The target, a GyrI-like domain-containing protein from Gracilibacillus: MEKIKLPEFHAIGITVESNWEGLHREMPLKWEHFKKRLPEIENRKTDVMMDISLYEENGVYTQFICVEMEGESQIPSDMKRITIPEKNYLYHLHNGKRENIANTFGAMYDYAKFNGLSAGKMKIDKGYTVEGKELEHHLYIELPWT

The starting design, an 82-residue minibinder: MSLSDEAIKLYKKMVGGKISIEEFIEKIRKIAEKGNKEARRKILDLLKEYDELSKYIPQGAAADKQRPVLDKIMDIIREYLN

Computed backbone of the complex, before any changes:
Amino acid sequence: MEKIKLPEFHAIGITVESNWEGLHREMPLKWEHFKKRLPEIENRKTDVMMDISLYEENGVYTQFICVEMEGESQIPSDMKRITIPEKNYLYHLHNGKRENIANTFGAMYDYAKFNGLSAGKMKIDKGYTVEGKELEHHLYIELPWT
Amino acid sequence: MSLSDEAIKLYKKMVGGKISIEEFIEKIRKIAEKGNKEARRKILDLLKEYDELSKYIPQGAAADKQRPVLDKIMDIIREYLN
């Protein structure tokens, strides 16, 4: 586990904004749709996709299924561009099953507490591929400026 | 050494990074199975809730919901297995 600064970056994708039960229903469908539409994002930096947990408010979660882009690009229909500012993160490489990523985030929050790091709620899970057989996920938890 | 003392030692190892959360969960399940009937039922129900949260696709959001479940398990252990 290590502190890392990411420069400002831009991503194009789709949001899923729902309560907890709605996330269970919507996320699989939105992922399949995004994977099919990935070729529409012509200036994508990589084919490796991200699931960004942007925030939660009053039981409503906002997830962003996306891919990093470079330069200016036209935004495909029903997609949006989000800019993530330059920021410090706690970083860890997850090697293993997708179902265990939540445990790895939990261990990252434990590490932050033991080391006096002020972790926020915004998270990046980078490593998704169209094929869906990936074992490596780059995990980031924001360390907001205070 | 009581089952409660054993579980608390495991929890400290887990939060200190000495064992994985997966290893902690497996060992806590074994402790719960050795416990009295009421503690066993309560802890196993909470472990089921924890495991079901792992099935959600947004794993970052799942992590936020899983930690309070672990905290409840430890509260039950301290109260019922001492």
């Amino acid at each position: 586990m290590e502190k890392i600064k990411l420069p400002e970056f831009h991503a194009i994708g789709i949001t899923v904004e729902s309560n907890w039960e709605g996330l269970h229903r919507e996320m699989p469908l939105k992922w399949e749709h995004f994977k099919k539409r990935l070729p529409e994002i012509e200036n994508r930096k990589t084919d490796v996709m991200m699931d960004i947990s942007l925030y939660e408010e009053n039981g409503v979660y906002t997830q962003f299924i996306c891919v990093e882009m470079e330069g200016e690009s036209q935004i495909p229909s029903d997609m949006k561009r989000i800019t993530i500012p330059e920021k410090n993160y706690l970083y860890h490489l997850h090697n293993g099953k997708r179902e265990n990523i939540a445990n790895t985030f939990g261990a990252m929050y434990d590490y932050a507490k033991f080391n006096g790091l002020s972790a926020g709620k915004m998270k990046i899970d980078k490593g998704y591929t169209v094929e869906g057989k990936e074992l490596e996920h780059h995990l980031y938890i924001e360390l907001p400026w205070t | 050494m009581s089952l409660s003392d054993e579980a608390i030692k495991l929890y400290k190892k887990m939060v200190g990074g000495k064992i994985s959360i997966e290893e902690f969960i497996e060992k806590i399940r074994k402790i719960a199975e050795k416990g009295n009937k009421e503690a066993r039922r309560k802890i196993l129900d909470l472990l089921k809730e924890y495991d079901e949260l792992s099935k959600y696709i947004p794993q970052g959001a799942a992590a936020d919901k899983q930690r309070p479940v672990l905290d409840k398990i430890m509260d039950i252990i301290r109260e019922y297995l001492n």

The site included target helices bearing Trp20 to Pro28 and Glu99 to Phe114, plus strand residues Tyr61, Gln63 and Lys123. The binder met it with four helices and the loop before helix 4. All structures and changes in binding came from computation, not experiment. Mutations refer to the binder, and each variant was made from and compared with the best design so far, called the baseline.

With Gln59→Ala/Ala62→Met, predicted binding was much weaker. Loop residue Gln59 had rested on target Glu99, Ile101 and Ala102, hydrogen bonding to the backbone of the latter two, while Ala62 in helix 4 only grazed target Trp20 and Ala102. Alanine cannot make those bonds and methionine needs more room, but no reliable pose emerged to show what mattered.

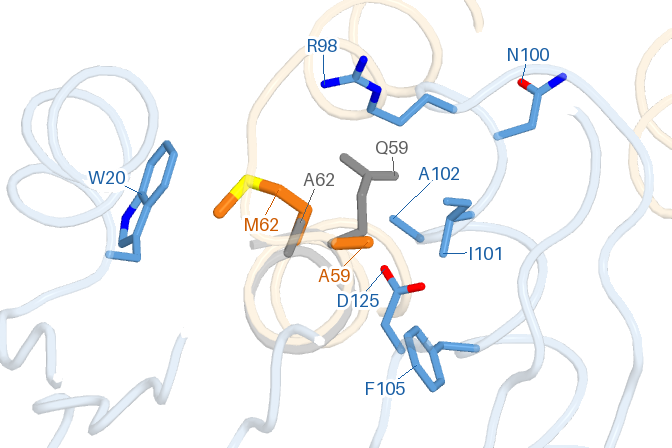
Gln59→Ala/Ala62→Met near target Trp20, Ile101 and Ala102, with old side chains gray, new ones orange and target residues blue. Only one of the repeated predictions is pictured each time, with dashes for its possible hydrogen bonds; a bond that most other predictions lack is treated as absent in the text.

Gln59→Gly/Gly60→Gln sent computed binding sharply down. It removed the same amide and added bulk in helix 4, where Gly60 had lightly touched target Ser53, Phe105 and Lys123. The pose was again uncertain, and either mutation could have been responsible.

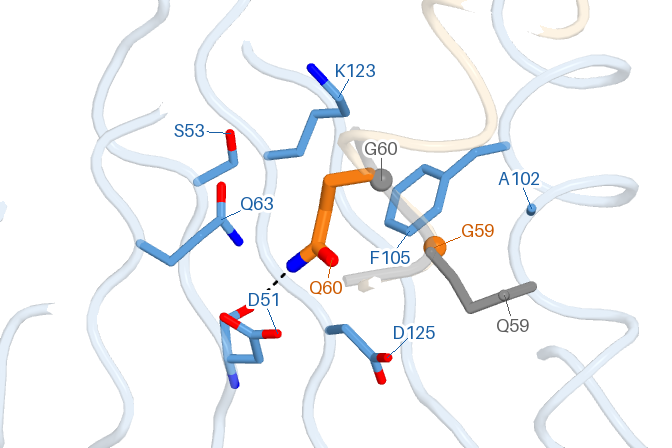
Gln59→Gly/Gly60→Gln near target Ser53, Ala102, Phe105 and Lys123.

Gln66→Asn was predicted to be very harmful and gave no dependable pose. This helix 4 glutamine had only brushed target Ala102 and Asn103. Asparagine offers the same amide with less reach, but such faint contacts hardly explain the loss.

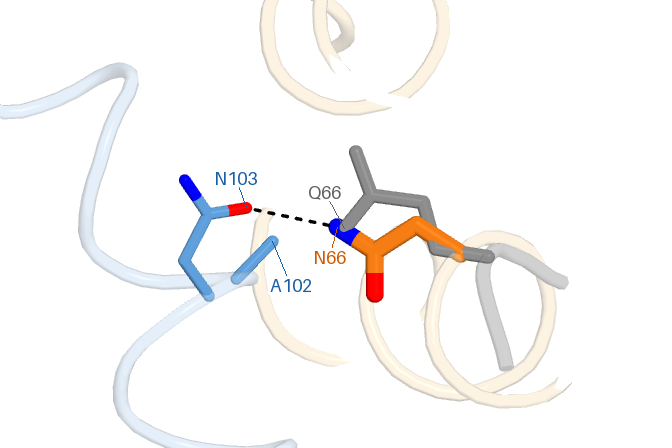
Gln66→Asn beside target Ala102 and Asn103.

Val15→Ala improved predicted binding and became the baseline. Both side chains packed against target Asp110 and Phe114, but the smaller one may have let helix 1 settle closer. Binder Tyr11 gained packing and a hydrogen bond with target Asp110, and binder Met14 reached target Ala107, although binder Ile21 left target Gly106.

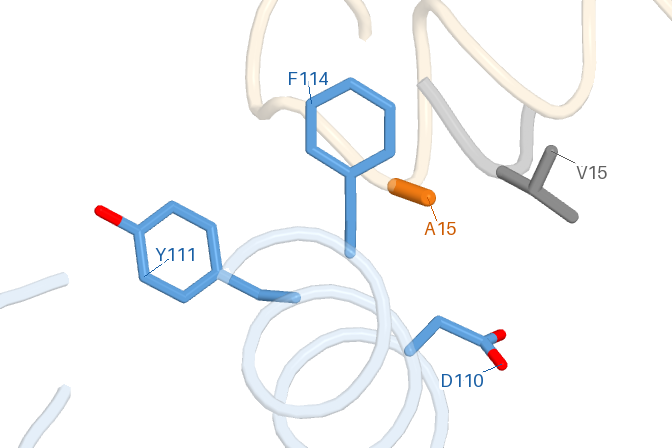
Val15→Ala beside target Asp110, Tyr111 and Phe114.

Predicted affinity was far lower for Ala61→Met/Ala62→Gly. In helix 4, Ala61 had packed on target Trp20 and Tyr61, and Ala62 had made only marginal contact. Methionine might have fitted poorly, or glycine might have loosened the helix, but the pose was too uncertain to tell.

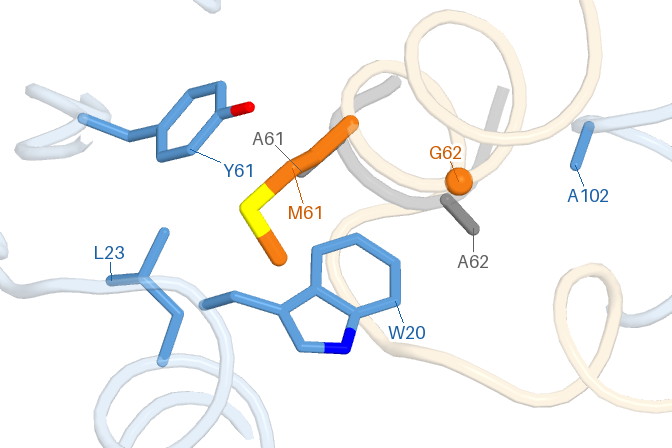
Ala61→Met/Ala62→Gly near target Trp20, Tyr61 and Ala102.

Glu22→Asp greatly reduced predicted binding. In the baseline, this helix 2 glutamate scarcely touched target Asn100 and Asn103. The shorter aspartate hydrogen bonded to Asn103, and binder Gln59 gained contact with target Arg98, so the contacts leave the decline unexplained.

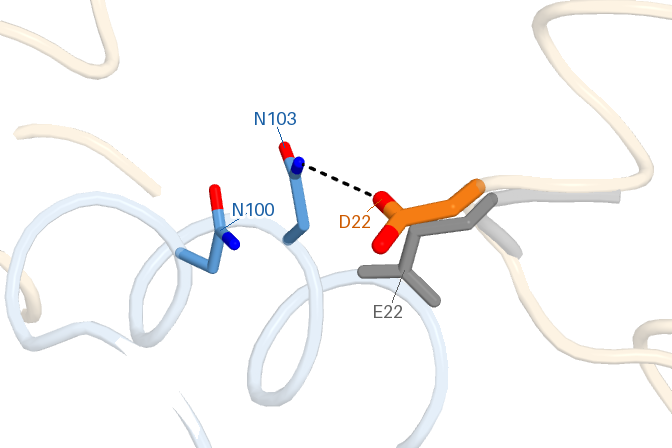
Glu22→Asp beside target Asn100 and Asn103.

Computed binding went down steeply with Ala15→Ile. Isoleucine still touched target Asp110 and Phe114, but binder Met14 lost target Asp110 and binder Arg67 lost target Tyr109. Like the original valine, this branched side chain probably held helix 1 away from the surface.

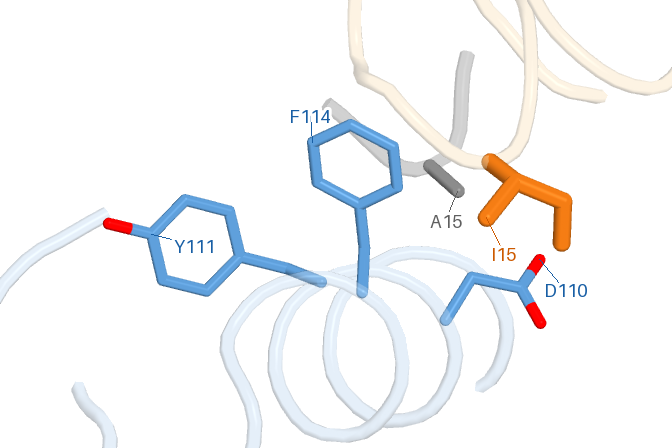
Ala15→Ile beside target Asp110, Tyr111 and Phe114.

Ile57→Phe made predicted binding stronger and joined Ala15 in the baseline. In the loop, isoleucine had lain on target Met27 and Pro28, whereas phenylalanine kept Met27 and exchanged Pro28 for Arg98. A broad aromatic ring can pack well against both methionine and arginine, which may explain the gain.

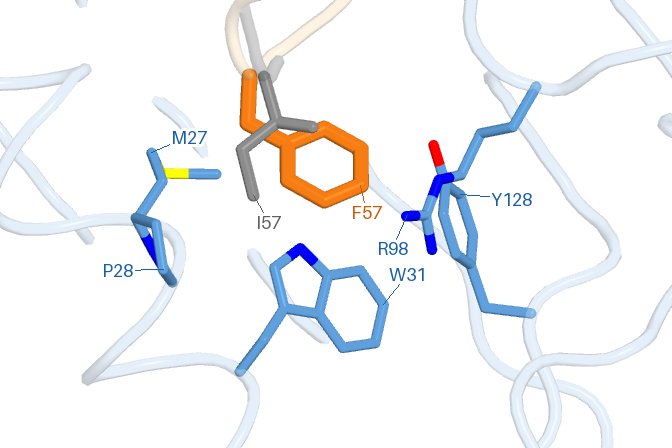
Ile57→Phe among target Met27, Pro28 and Arg98.

Tyr11→Phe left predicted affinity much lower. The helix 1 ring still packed on target Asp110, but without its hydroxyl it could not hydrogen bond there. Binder Tyr50 also lost its packing on target Asn103. The hydroxyl thus appeared to help anchor the binder.

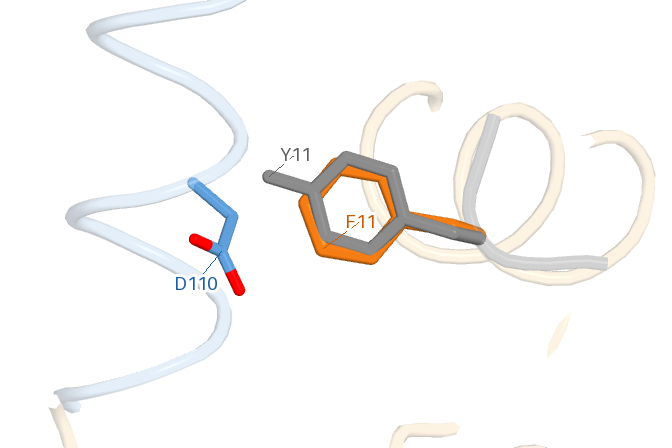
Tyr11→Phe beside target Asp110.

For Ala61→Leu, predicted binding was far weaker. Leucine kept target Trp20 and Tyr61 and added Gln63, and binder Glu22 gained a hydrogen bond to target Asn103. However, binder Ile21, Tyr50 and Leu53 lost packing on target Ala107, Asn103 and Trp20, respectively. Accommodating leucine's shape may have shifted the binder at a cost elsewhere.

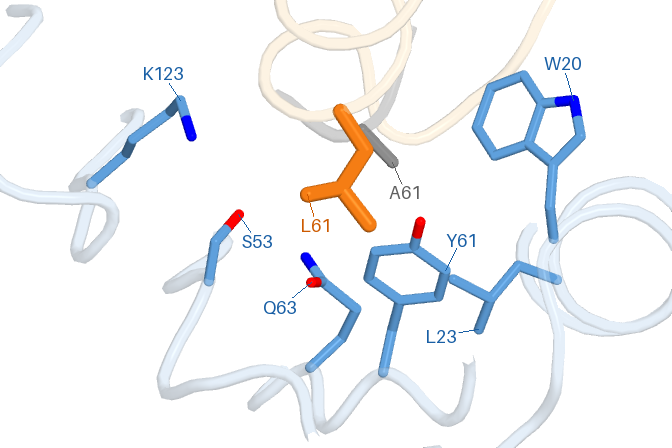
Ala61→Leu among target Trp20, Tyr61 and Gln63.

Gly60→Glu was predicted to be harmful. Where glycine had made little contact, glutamate packed on target Asp51, Ser53, Phe105 and Lys123, but brought its negative charge close to target Asp51 and Asp125. Binder Arg67 lost its salt bridge to target Asp110 and its hydrogen bond to the Gly106 backbone. Repulsion and these losses probably outweighed the packing and a new hydrogen bond from binder Asp64 to target Tyr61.

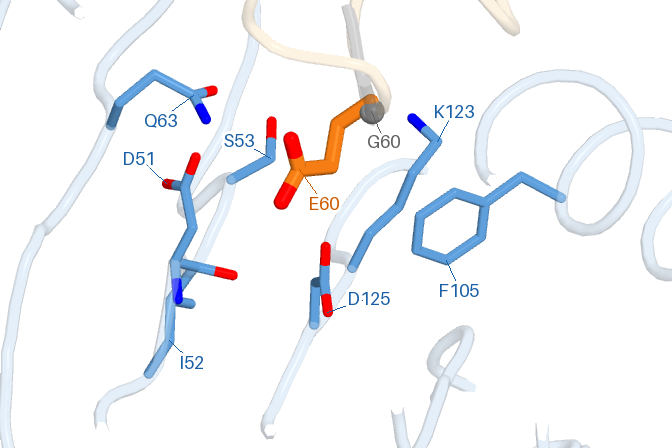
Gly60→Glu among target Asp51, Phe105, Lys123 and Asp125.

Computed binding fell a long way with Ile21→Thr. In helix 2, isoleucine had covered target Asn103 and Ala107. The smaller, polar threonine kept only Asn103, adding a hydrogen bond to its backbone. Binder Glu22 also bonded to Asn103, but binder Gln66 stopped doing so, and binder Met14 lost target Ala107 and Asp110. Nonpolar packing seemed to be worth more here than the new bonds.

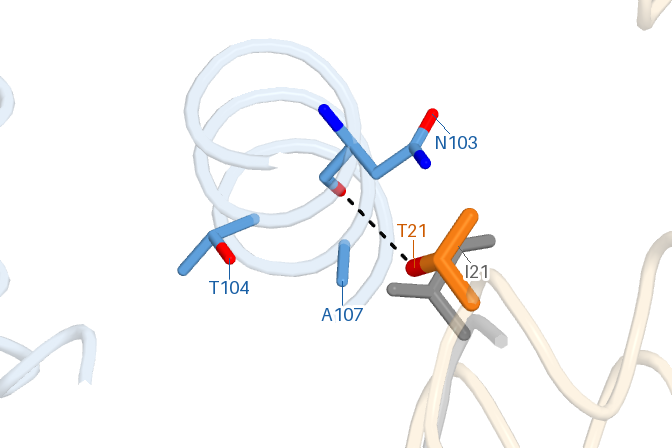
Ile21→Thr beside target Asn103 and Ala107.

Gly60→Ser/Ala62→Pro strongly reduced predicted binding. Serine hydrogen bonded to target Asp51 and Gln63 and packed on Phe105, while proline added target Ala102 to alanine's contact with Trp20. Meanwhile, binder Tyr11 and Ala15 both lost target Asp110. Either mutation could have tilted the binder and pulled helix 1 away.

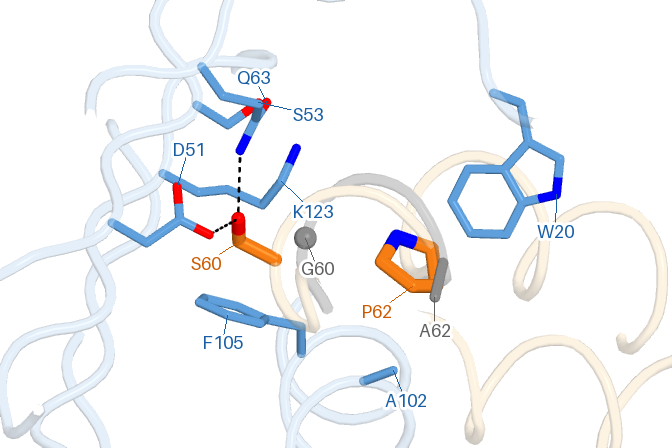
Gly60→Ser/Ala62→Pro near target Trp20, Asp51, Gln63 and Phe105.

Predicted affinity was markedly lower with Tyr56→Thr/Ala63→Glu. In the loop, threonine retained tyrosine's contacts with target Trp20 and His24. In helix 4, glutamate extended alanine's contact with target Ala102 to Phe105, Gly106 and Tyr109, and binder Asp64 gained packing and a hydrogen bond with target Tyr61. Losing an aromatic ring or placing a charge against largely nonpolar residues could each have been costly.

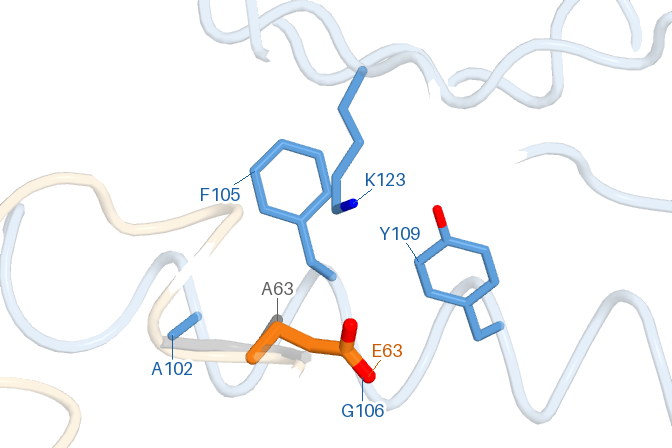
Ala63→Glu near target Ala102, Phe105, Gly106 and Tyr109.

Gly16→Leu/Gln59→Ile was predicted to be highly harmful, and no trustworthy pose was found. Gly16 in helix 1 had just grazed target Tyr111 and Phe114, where leucine may have been too bulky. Isoleucine also gave up Gln59's hydrogen bonds to the target backbone, and the two effects could not be separated.

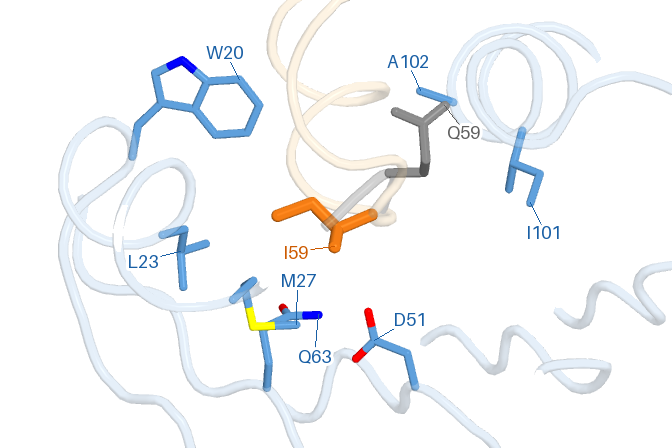
Gln59→Ile near target Met27, Ile101 and Ala102.

With Gln59→Tyr/Ala61→Ile, computed binding went up, and both mutations were kept. Tyrosine abandoned glutamine's contacts and hydrogen bonds to pack on target Met27 and Trp31. Isoleucine added target Gln63 to Trp20 and Tyr61, as leucine had. Binder Phe57 gained target Trp20, Leu23 and His24, while binder Leu53 lost Trp20 and binder Tyr56 lost Trp20 and His24. The loop seemed to have repacked around two aromatic rings, showing that Gln59's bonds were replaceable, though neither mutation could be credited alone.

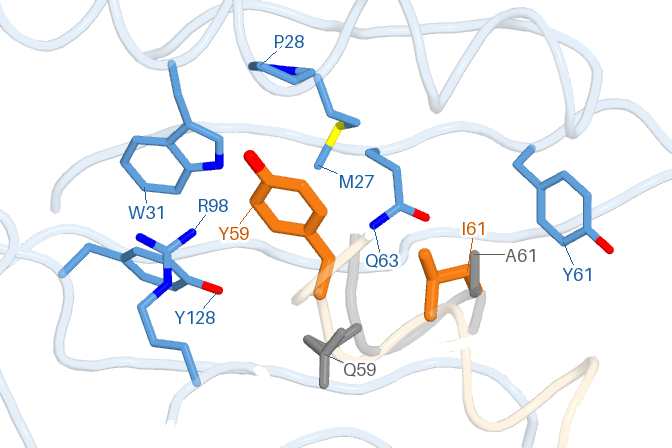
Gln59→Tyr/Ala61→Ile near target Met27, Trp31, Tyr61 and Gln63.

This variant was the best overall. Carrying Val15→Ala/Ile57→Phe/Gln59→Tyr/Ala61→Ile, it had a confidently modelled interface and much stronger predicted binding than the start.

Its sequence: MSLSDEAIKLYKKMAGGKISIEEFIEKIRKIAEKGNKEARRKILDLLKEYDELSKYFPYGIAADKQRPVLDKIMDIIREYLN

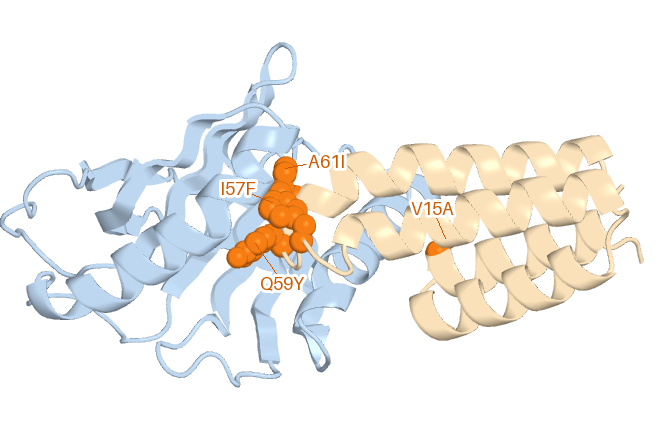
The whole final complex, with the target pale blue, the binder pale orange and side chains that differ from the start as orange spheres.

For this target, the predictions favor aromatic and nonpolar packing on the patch running from Trp20 to Trp31. Binder Phe57 supplied it, along with Tyr59 and Ile61 tested as a pair. Against target Asp110 and Phe114, they favor a small alanine at binder position 15 and a hydrogen-bonding tyrosine at 11. Around target Asn103, they favor nonpolar Ile21 and the longer Glu22 and Gln66 over their shorter counterparts. In the final model, binder Tyr50 and Gln66 hydrogen bonded to that asparagine, and binder Asp64 formed a salt bridge with target Lys123.

The predictions argue against branched side chains at binder position 15, leucine alone at 61, and a negative charge at 60 near target Asp51 and Asp125. Keeping Gly60, Ala62 and Ala63 small is the cautious choice, although the evidence for the two alanines came only from paired mutations. Added contacts often accompanied weaker predicted binding, so each local gain should be weighed against what the rest of the interface loses.